Designing an antibody against a DUF2188 domain

A surface that mixes charge, exposed backbone and hydrocarbon poses an awkward chemical problem: a binder must cover the nonpolar parts while replacing the water it strips from the polar ones. The site on the DUF2188 domain-containing protein from Methylocella silvestris was of this kind, with an arginine-bearing strand lying beside a helix that carried leucines, a tyrosine and charged side chains.

Target sequence: MPLYTFEVFDGEGAISRCVRNLPNRKAALRYAELLKVELAHRPGVEITVLNAEGAVVAQIERASPRAPRDAPRPDG

Starting antibody Fv: VH: QVQLQQSGAELVRPGTSVKISCKASGYTFIMRITGWVKQRPGHGLEWIGDILPEFDNANYNEKFKGKATLTADTSSSTAYMQLSSLTSEDSAVYFCATKLLSFDYWGQGTTLTVSS VL: DIQMTQSSSSFSVSLGDRTTITCKASEDIRKFLAWFQQKPGNAPRLLISGASNLHTGVPSRFSGSGSGKDYTLSITSLQTEDVATYYCQQYSGLPITFGGGTKLEIK

The predicted pose of the binder on its target:
């Protein structure tokens, strides 16, 4: 089974890490969504899913009005 | 309220198998990892493995592969650990614990005595 | 495997004193470290996660610090109920591993 790493961030830095062998990427994404649901009480929680090579295969963010794309530059 | 209730103490003969249960309540069992930890005097705490019931997904410490088999029954919210080919080295207290970020809730422990 | 070393197996301490328990990892674990308290006949109890985050319901006289490979648990104003064995645990990688434990005794 492939190895996946789940790093949980709260905007201040990584607050937790889970390393687990799971059957496939779909199972890894499902587990990351479960973590996010269970952490819904923490504002700004973000979960990064890494594969065995350390490559990011997903980032799961709280549903937020702030888009992750380039916005026009306000000053600040 | 989160609780993990383990099955009672076991006294067994070498070469047999035993199955220890860990019944969960107060949380969504299928979505949380249940881990198992061995404790012997002088050996501290050893992680055996854990199970994520959603996928029937067990991960093992290599040291315990072939010794321990982890299963879960979601209909009864119960995790199980079977220990096979028992020897005196398997005499210990065994704990289950649930984990979201860390092992935050633990069962009371199950004492296994393997005696010849 | 990541080895966790608690160099002292036991301390004798006086009530009211401050004490520290150390834990060293064989590699950088990036603060993915927990501390547990265990009293005889009981299950371990989570005290601290993320090296420094106090778990709910744990008295504020407990604190944790460290980074990289080197971590400490501090207990200020030691009380009789703090007599226990303390374990560090890393969850940076598999297998999850514990330190050998440090037992606090009252002098």
């Amino acid at each position: 089974m492939p190895l996946y790493t789940f790093e949980v961030f709260d905007g201040e830095g990584a607050i937790s890490r889970c390393v687990r062998n799971l059957p496939n990427r779909k199972a890894a994404l499902r587990y990351a969504e479960l973590l996010k649901v269970e952490l819904a009480h923490r504002p700004g929680v973000e979960i990064t899913v890494l594969n065995a090579e350390g490559a990011v295969v997903a980032q799961i963010e709280r549903a937020s009005p702030r888009a992750p794309r380039d916005a026009p530059r306000p000053d600040g | 309220q989160v609780q993990l209730q383990q099955s009672g103490a076991e006294l067994v003969r070498p070469g047999t198998s035993v199955k220890i249960s860990c019944k969960a309540s107060g949380y969504t069992f299928i979505m949380r990892i249940t881990g198992w930890v061995k404790q012997r005097p002088g050996h501290g705490l050893e992680w055996i493995g854990d199970i994520l019931p959603e996928f029937d997904n067990a991960n093992y410490n290599e040291k315990f592969k072939g010794k321990a088999t982890l299963t879960a029954d979601t209909s009864s919210s119960t995790a199980y650990m079977q220990l096979s080919s028992l020897t005196s080295e398997d005499s210990a207290v065994y704990f289950c614990a649930t984990k979201l970020l860390s092992f935050d809730y633990w069962g009371q422990g199950t004492t296994l005595t393997v005696s010849s | 495997d990541i080895q966790m070393t608690q160099s002292s197996s036991s301390f004798s301490v006086s009530l009211g004193d401050r004490t520290t328990i150390t834990c060293k990892a064989s590699e950088d674990i990036r603060k993915f470290l927990a501390w547990f308290q265990q009293k005889p006949g009981n299950a371990p109890r989570l005290l601290i996660s993320g090296a420094s985050n106090l778990h709910t319901g744990v008295p504020s006289r407990f604190s944790g610090s460290g980074s990289g490979k080197d971590y400490t648990l501090s207990i200020t104003s030691l009380q009789t109920e703090d007599v226990a064995t303390y374990y560090c645990q890393q969850y940076s990688g598999l297998p999850i591993t514990f330190g050998g434990g440090t037992k606090l005794e009252i002098k």

All structures and outcomes here were computed rather than measured, so any effect on binding is a prediction that may be mistaken. Residues marked HC or LC belong to the antibody's heavy or light chain, and unmarked residues belong to the target. Numbering runs sequentially along each chain, not by an antibody scheme.

In the starting model, CDR-H2 reached from Arg20 and Asn21 to the helix at Arg30 and Tyr31. CDR-H3 lay between Ser16 and Leu39, and the light chain covered Glu7 and the stretch from Ala14 to Val19. Each step was made on, and compared with, the working design, meaning the best one up to that point.

Step 1. HC Asn57Ser with LC Ser92Ala left the modelled interface about level, and neither swap was kept. In CDR-H2, serine reproduced the asparagine's hydrogen bonds to Arg20 and the Asn21 backbone, although it no longer rested on Leu22. In CDR-L3, the bond to Arg17 came from the binder's main chain, so alanine could still make it. The preserved bonding probably explained the tolerance.

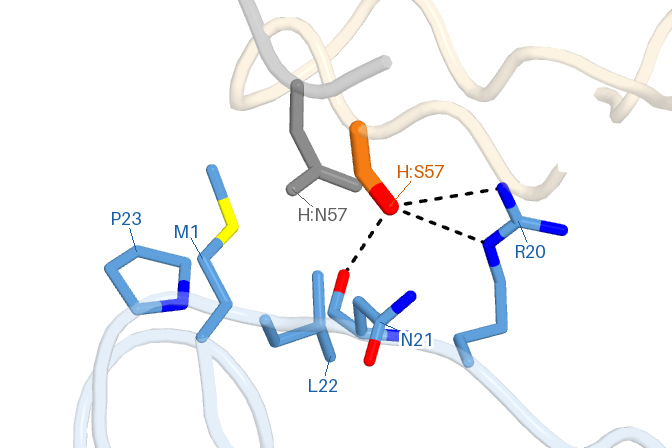
HC Asn57Ser near Arg20, Asn21 and Leu22, with the old side chain gray, the new one orange and target residues blue. Dashes in these pictures mark polar contacts in a single prediction; a bond that most other predictions lack is treated as absent in the text.

Step 2. With HC Asn59Ser, the modelled interface deteriorated. This CDR-H2 asparagine had lain against Arg20 and Asn21 and hydrogen-bonded to the Asn21 backbone, whereas serine only brushed Arg20. Serine is polar too, but it was apparently too short to do the same job. The asparagine stayed.

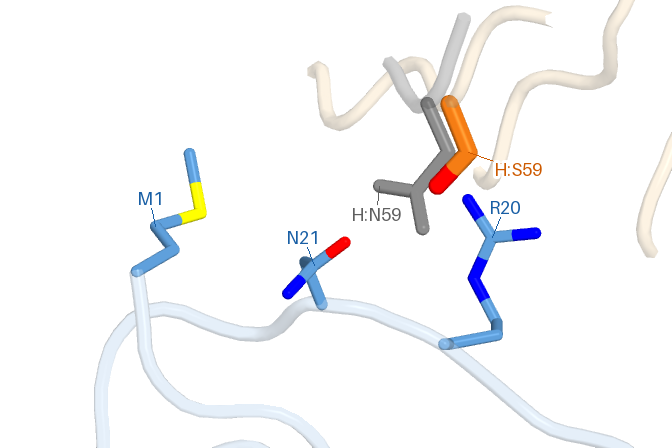
HC Asn59Ser beside Met1, Arg20 and Asn21.

Step 3. HC Asp50Tyr and LC Phe32Tyr together made the modelled interface deteriorate sharply, and both were dropped. The aspartate in CDR-H2 had formed a salt bridge with Arg20, and the phenylalanine in CDR-L1 had covered Ala14, Ser16 and Arg17. The variant could not be placed reliably, so its contacts were unknown. Replacing an arginine's counter-charge with a bulky neutral ring was a plausible cause, but the added light-chain hydroxyl could not be excluded.

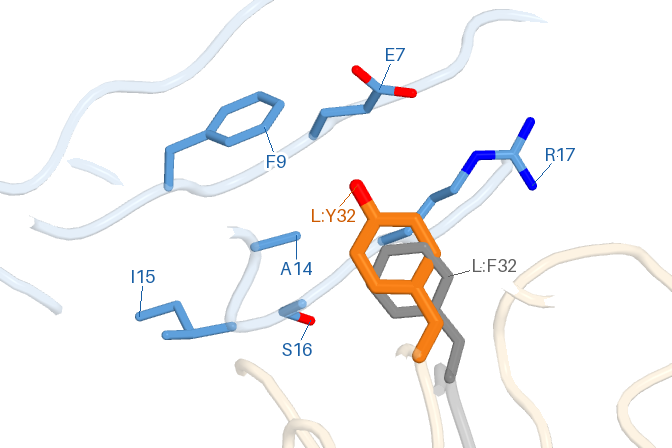
LC Phe32Tyr with Glu7, Ala14, Ser16 and Arg17.

Step 4. Pairing HC Asn59Thr with LC Leu94Tyr brought a large deterioration in the modelled interface. Threonine lost the bond to the Asn21 backbone and merely grazed Val19 and Arg20. In CDR-L3, where leucine had rested on Val19, tyrosine also reached Cys18 and bonded to the Val19 backbone. Meanwhile HC Ile33 came away from Arg20 and Tyr31. New contacts at one position thus did not guarantee a better whole, and the pair was discarded.

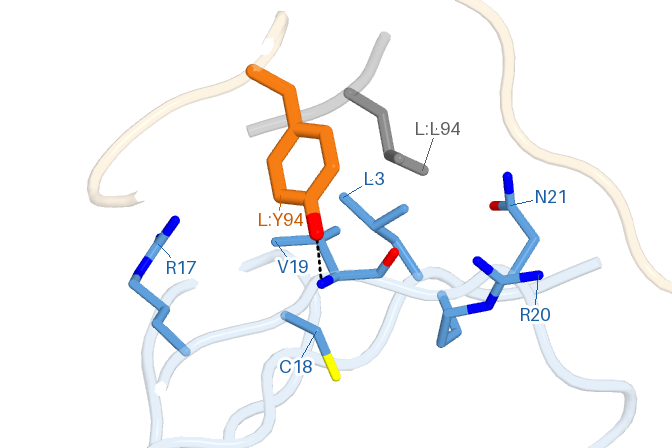
LC Leu94Tyr next to Cys18, Val19 and Arg20.

Step 5. The swaps were HC Phe55His and HC Asn57Glu, and the modelled interface deteriorated. Histidine traded the phenyl ring's nonpolar contact with Ala27 and Arg30 for a hydrogen bond to Arg30. Glutamate touched Met1 and kept the main-chain bond to Arg20, but gave up the side-chain bond to Arg20 and the links to Asn21 and Leu22. Either loss could have mattered, and neither swap was retained.

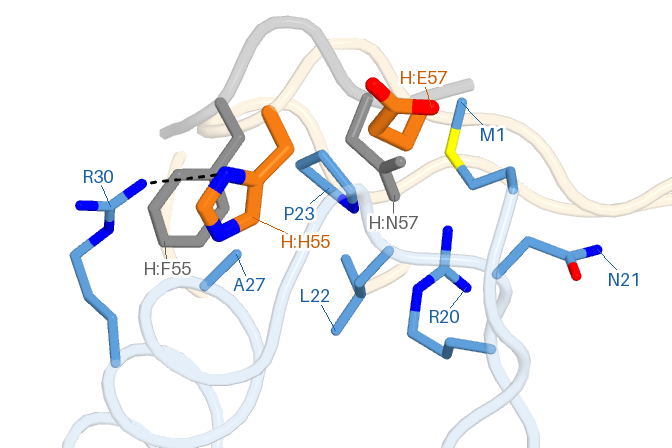
HC Asn57Glu and HC Phe55His among Met1, Arg20, Asn21, Ala27 and Arg30.

Step 6. After HC Asn59Arg and LC Phe32His, the modelled interface deteriorated severely, and the working design stood. No trustworthy binding arrangement emerged. Arginine would have put a long cation beside Arg20 in place of the amide that bonded to Asn21, and histidine would have offered Ala14, Ser16 and Arg17 a smaller, more polar ring. Both were reasonable suspects, but they could not be separated.

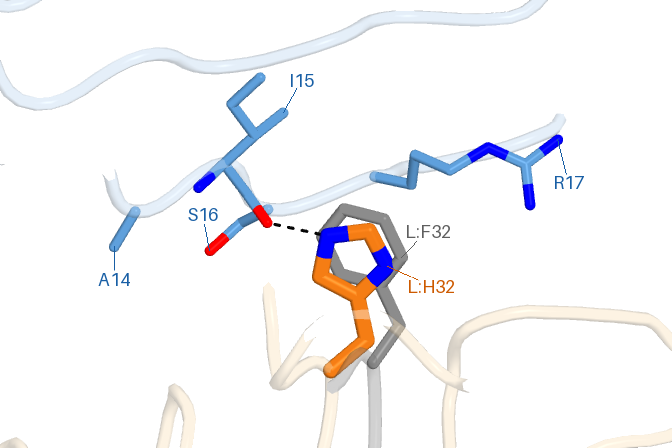
LC Phe32His alongside Ala14, Ile15, Ser16 and Arg17.

Step 7. HC Asp50Gln combined with LC Arg30Asp caused the modelled interface to deteriorate greatly, and both were rejected. Again the complex had no dependable geometry. The CDR-L1 arginine had sat near the like-charged Arg17, but it had also formed a salt bridge with Glu7, which an aspartate would repel. Glutamine, for its part, had no charge to offer Arg20. Removing both ion pairs at once probably outweighed any relief near Arg17.

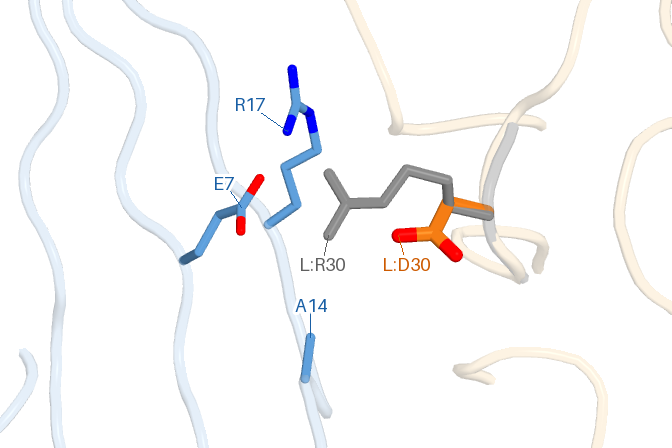
LC Arg30Asp, laid onto the earlier design's pose, with Glu7, Ala14 and Arg17.

Step 8. LC Leu94Ala alone made the modelled interface deteriorate, so leucine remained. It had packed against Val19, while alanine found no consistent contact with the target. Some heavy-chain contacts shifted as well, but the simplest inference was that a methyl group covered this hydrophobic side chain poorly.

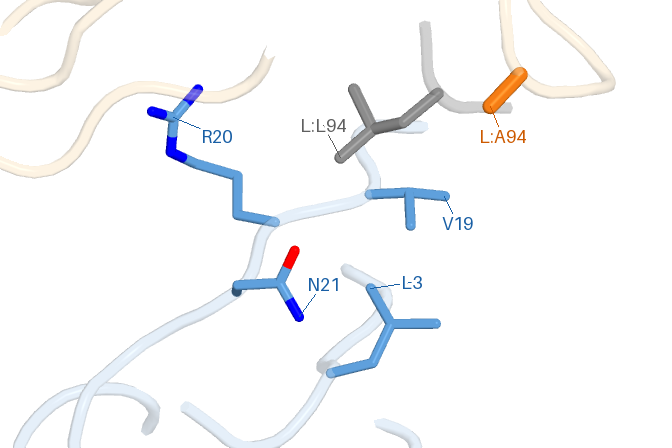
LC Leu94Ala near Leu3, Val19, Arg20 and Asn21.

Step 9. LC Ser92Gln produced no appreciable change in the modelled interface and was not adopted. The main-chain bond to Arg17 survived, and both the glutamine and its neighbour LC Tyr91 now leaned on that arginine. There was evidently room for a longer side chain, but little to gain from it.

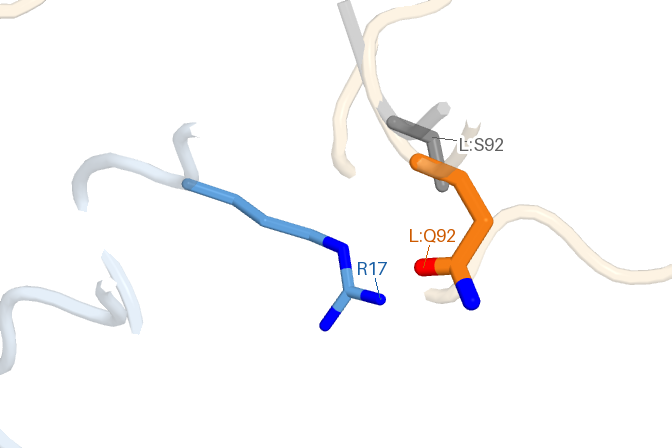
LC Ser92Gln beside Arg17.

Step 10. Under LC Ser92Gly, the modelled interface deteriorated, and serine was retained. The main-chain bond to Arg17 persisted, so the local contacts did not explain the result. Farther off, HC Asn57 lost Leu22 and HC Asn59 lost its bond to Asn21. Since alanine and glutamine had been tolerated, glycine's extra flexibility may have loosened the loop and altered how the antibody sat.

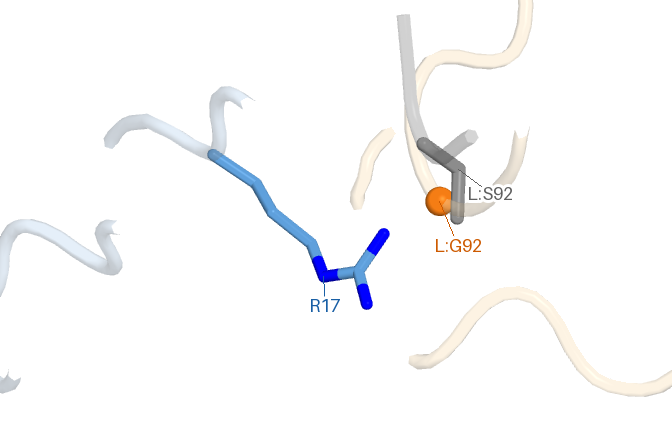
LC Ser92Gly with Arg17.

Step 11. With HC Leu101Phe, the modelled interface improved, and this became the working design. The CDR-H3 leucine had touched Ser16 and Leu39 and made a main-chain hydrogen bond to Ser16. Phenylalanine gave up that bond but kept both neighbours and extended to Val8, Arg17, Cys18 and Leu35. The broad ring seemed to fill a largely hydrophobic hollow between strand and helix more completely. Elsewhere, HC Asp50 gained a main-chain bond to Arg20.

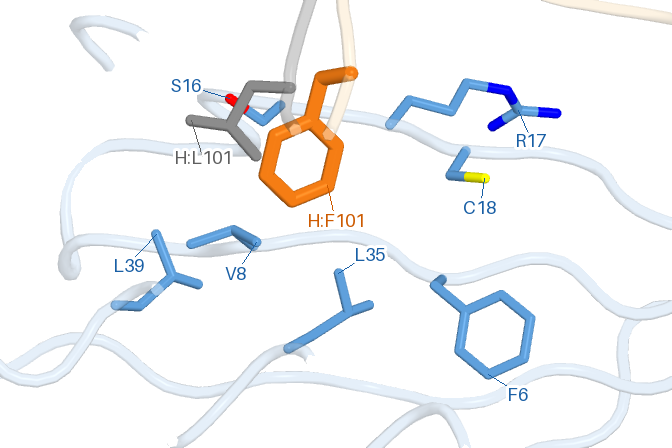
HC Leu101Phe among Val8, Ser16, Arg17, Cys18, Leu35 and Leu39.

Step 12. HC Met31Ile and HC Ser102Tyr came together, and the modelled interface improved; both were carried forward. In CDR-H1, methionine had been lying on Leu34 and Val37, and isoleucine lay on Leu34 and Glu38 instead. In CDR-H3, serine had made no regular contact, and tyrosine only skimmed Ser16. A stiffer, branched side chain may have suited the helix face, or the tyrosine may have steadied its loop, but neither swap was tested alone.

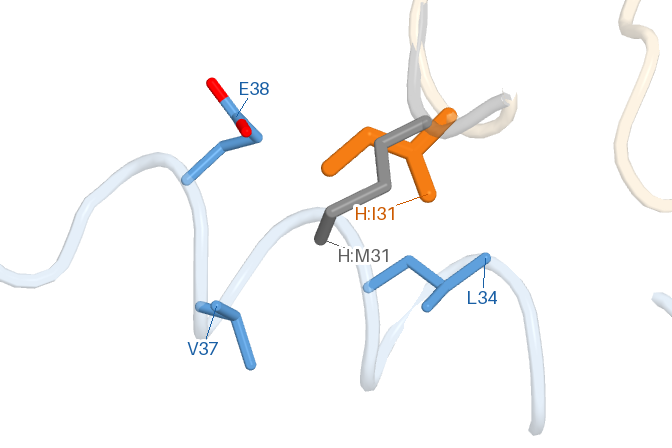
HC Met31Ile against Leu34, Val37 and Glu38.

Step 13. The swap LC Tyr91Val left the modelled interface much as it was, and the tyrosine stayed. Its ring in CDR-L3 had made only glancing contact with Ser16 and Arg17, and valine was similarly marginal at Arg17 and Val19. HC Asp50 lost its main-chain bond to Arg20 without evident cost. The ring appeared to contribute little directly.

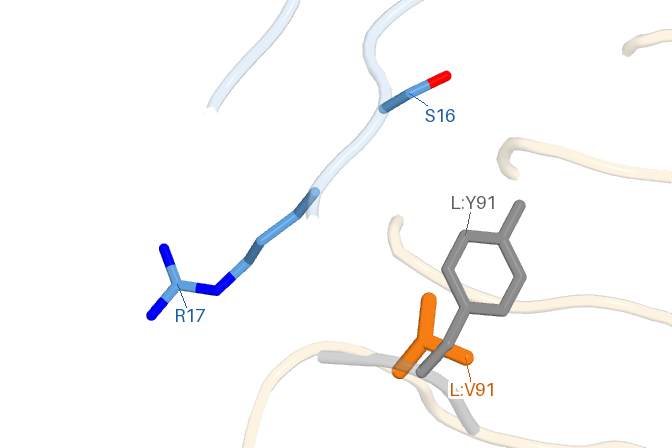
LC Tyr91Val near Ser16 and Arg17.

Step 14. On making HC Asn57Asp, the modelled interface deteriorated, so the swap was set aside. Aspartate formed a salt bridge with Arg20, kept the main-chain bond to it and touched Met1. However, it lost Leu22 and the bond to the Asn21 backbone. An amide can donate a hydrogen bond to a backbone carbonyl, as serine's hydroxyl can, but a carboxylate cannot. That loss probably counted for more than a further charge at an arginine already paired with HC Asp50.

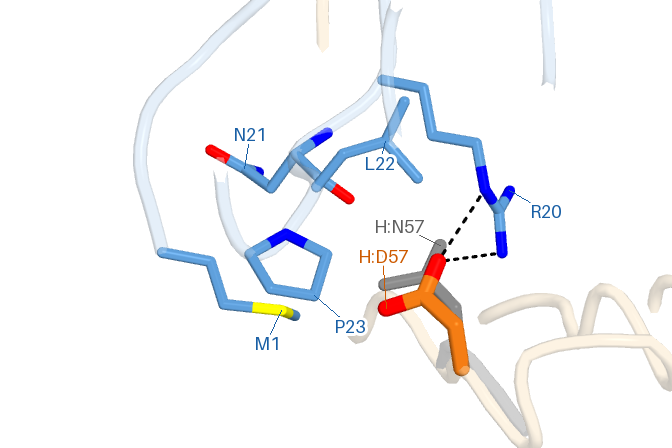
HC Asn57Asp with Met1, Arg20, Asn21 and Leu22.

Step 15. HC Asn57Asp together with LC Leu94Ala led to a steep deterioration of the modelled interface, and neither was kept. Aspartate again lacked the Asn21 bond, and this time it lay against Met1 and Pro23 with no salt bridge to Arg20. Alanine did reach Val19 here, and HC Arg32 paired with Glu38, but these contacts did not rescue the design. Each swap had been unfavorable alone, and their costs appeared to accumulate.

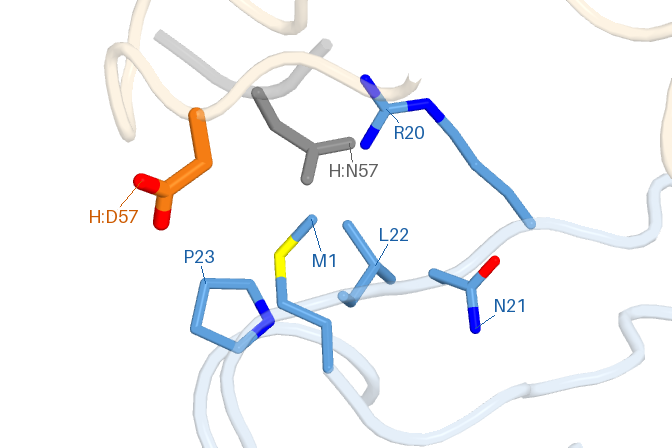
HC Asn57Asp amid Met1, Arg20, Asn21 and Pro23.

Step 16. For HC Asn57Met with LC Phe32Ile, the modelled interface deteriorated heavily, and both swaps were discarded. Methionine settled on Met1 and Pro23 and kept the main-chain bond to Arg20, but could not replace the amide's hydrogen bonds. Isoleucine touched only Arg17, whereas the flat ring had also spanned Ala14 and Ser16. Polar bonding and surface coverage were lost together, so their shares were uncertain.

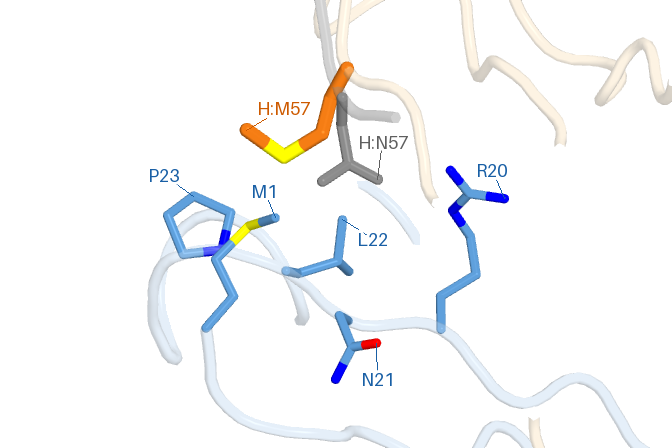
HC Asn57Met beside Met1, Arg20, Asn21 and Pro23.

The best design overall came from step 12 and carried HC Met31Ile, HC Leu101Phe and HC Ser102Tyr, with the light chain unchanged. Its interface was modelled with confidence and was predicted to be better than the starting one.

Final sequence: VH: QVQLQQSGAELVRPGTSVKISCKASGYTFIIRITGWVKQRPGHGLEWIGDILPEFDNANYNEKFKGKATLTADTSSSTAYMQLSSLTSEDSAVYFCATKLFYFDYWGQGTTLTVSS VL: DIQMTQSSSSFSVSLGDRTTITCKASEDIRKFLAWFQQKPGNAPRLLISGASNLHTGVPSRFSGSGSGKDYTLSITSLQTEDVATYYCQQYSGLPITFGGGTKLEIK

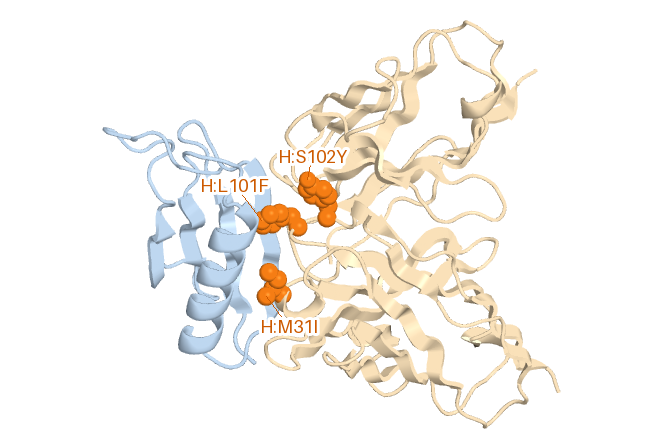
The whole final complex, with the target pale blue, the binder pale orange and side chains that differ from the start as orange spheres.

Taken together, the predictions favored a large aromatic side chain at HC 101, between Val8, Cys18, Leu35 and Leu39, and leucine at LC 94 over Val19. Around Arg20 and Asn21 they favored neutral hydrogen-bond donors: asparagine at HC 59, and asparagine or perhaps serine at HC 57. Isoleucine at HC 31 and tyrosine at HC 102 were favored as a pair. With less certainty, because these positions changed only alongside others, the models supported keeping HC Asp50 opposite Arg20, LC Arg30 opposite Glu7, and phenylalanines at HC 55 and LC 32. LC 91 and LC 92 allowed some latitude. The predictions argued against glycine at LC 92, trimming HC 59 or LC 94, and placing an acid at HC 57 at the expense of the bond to the target's backbone.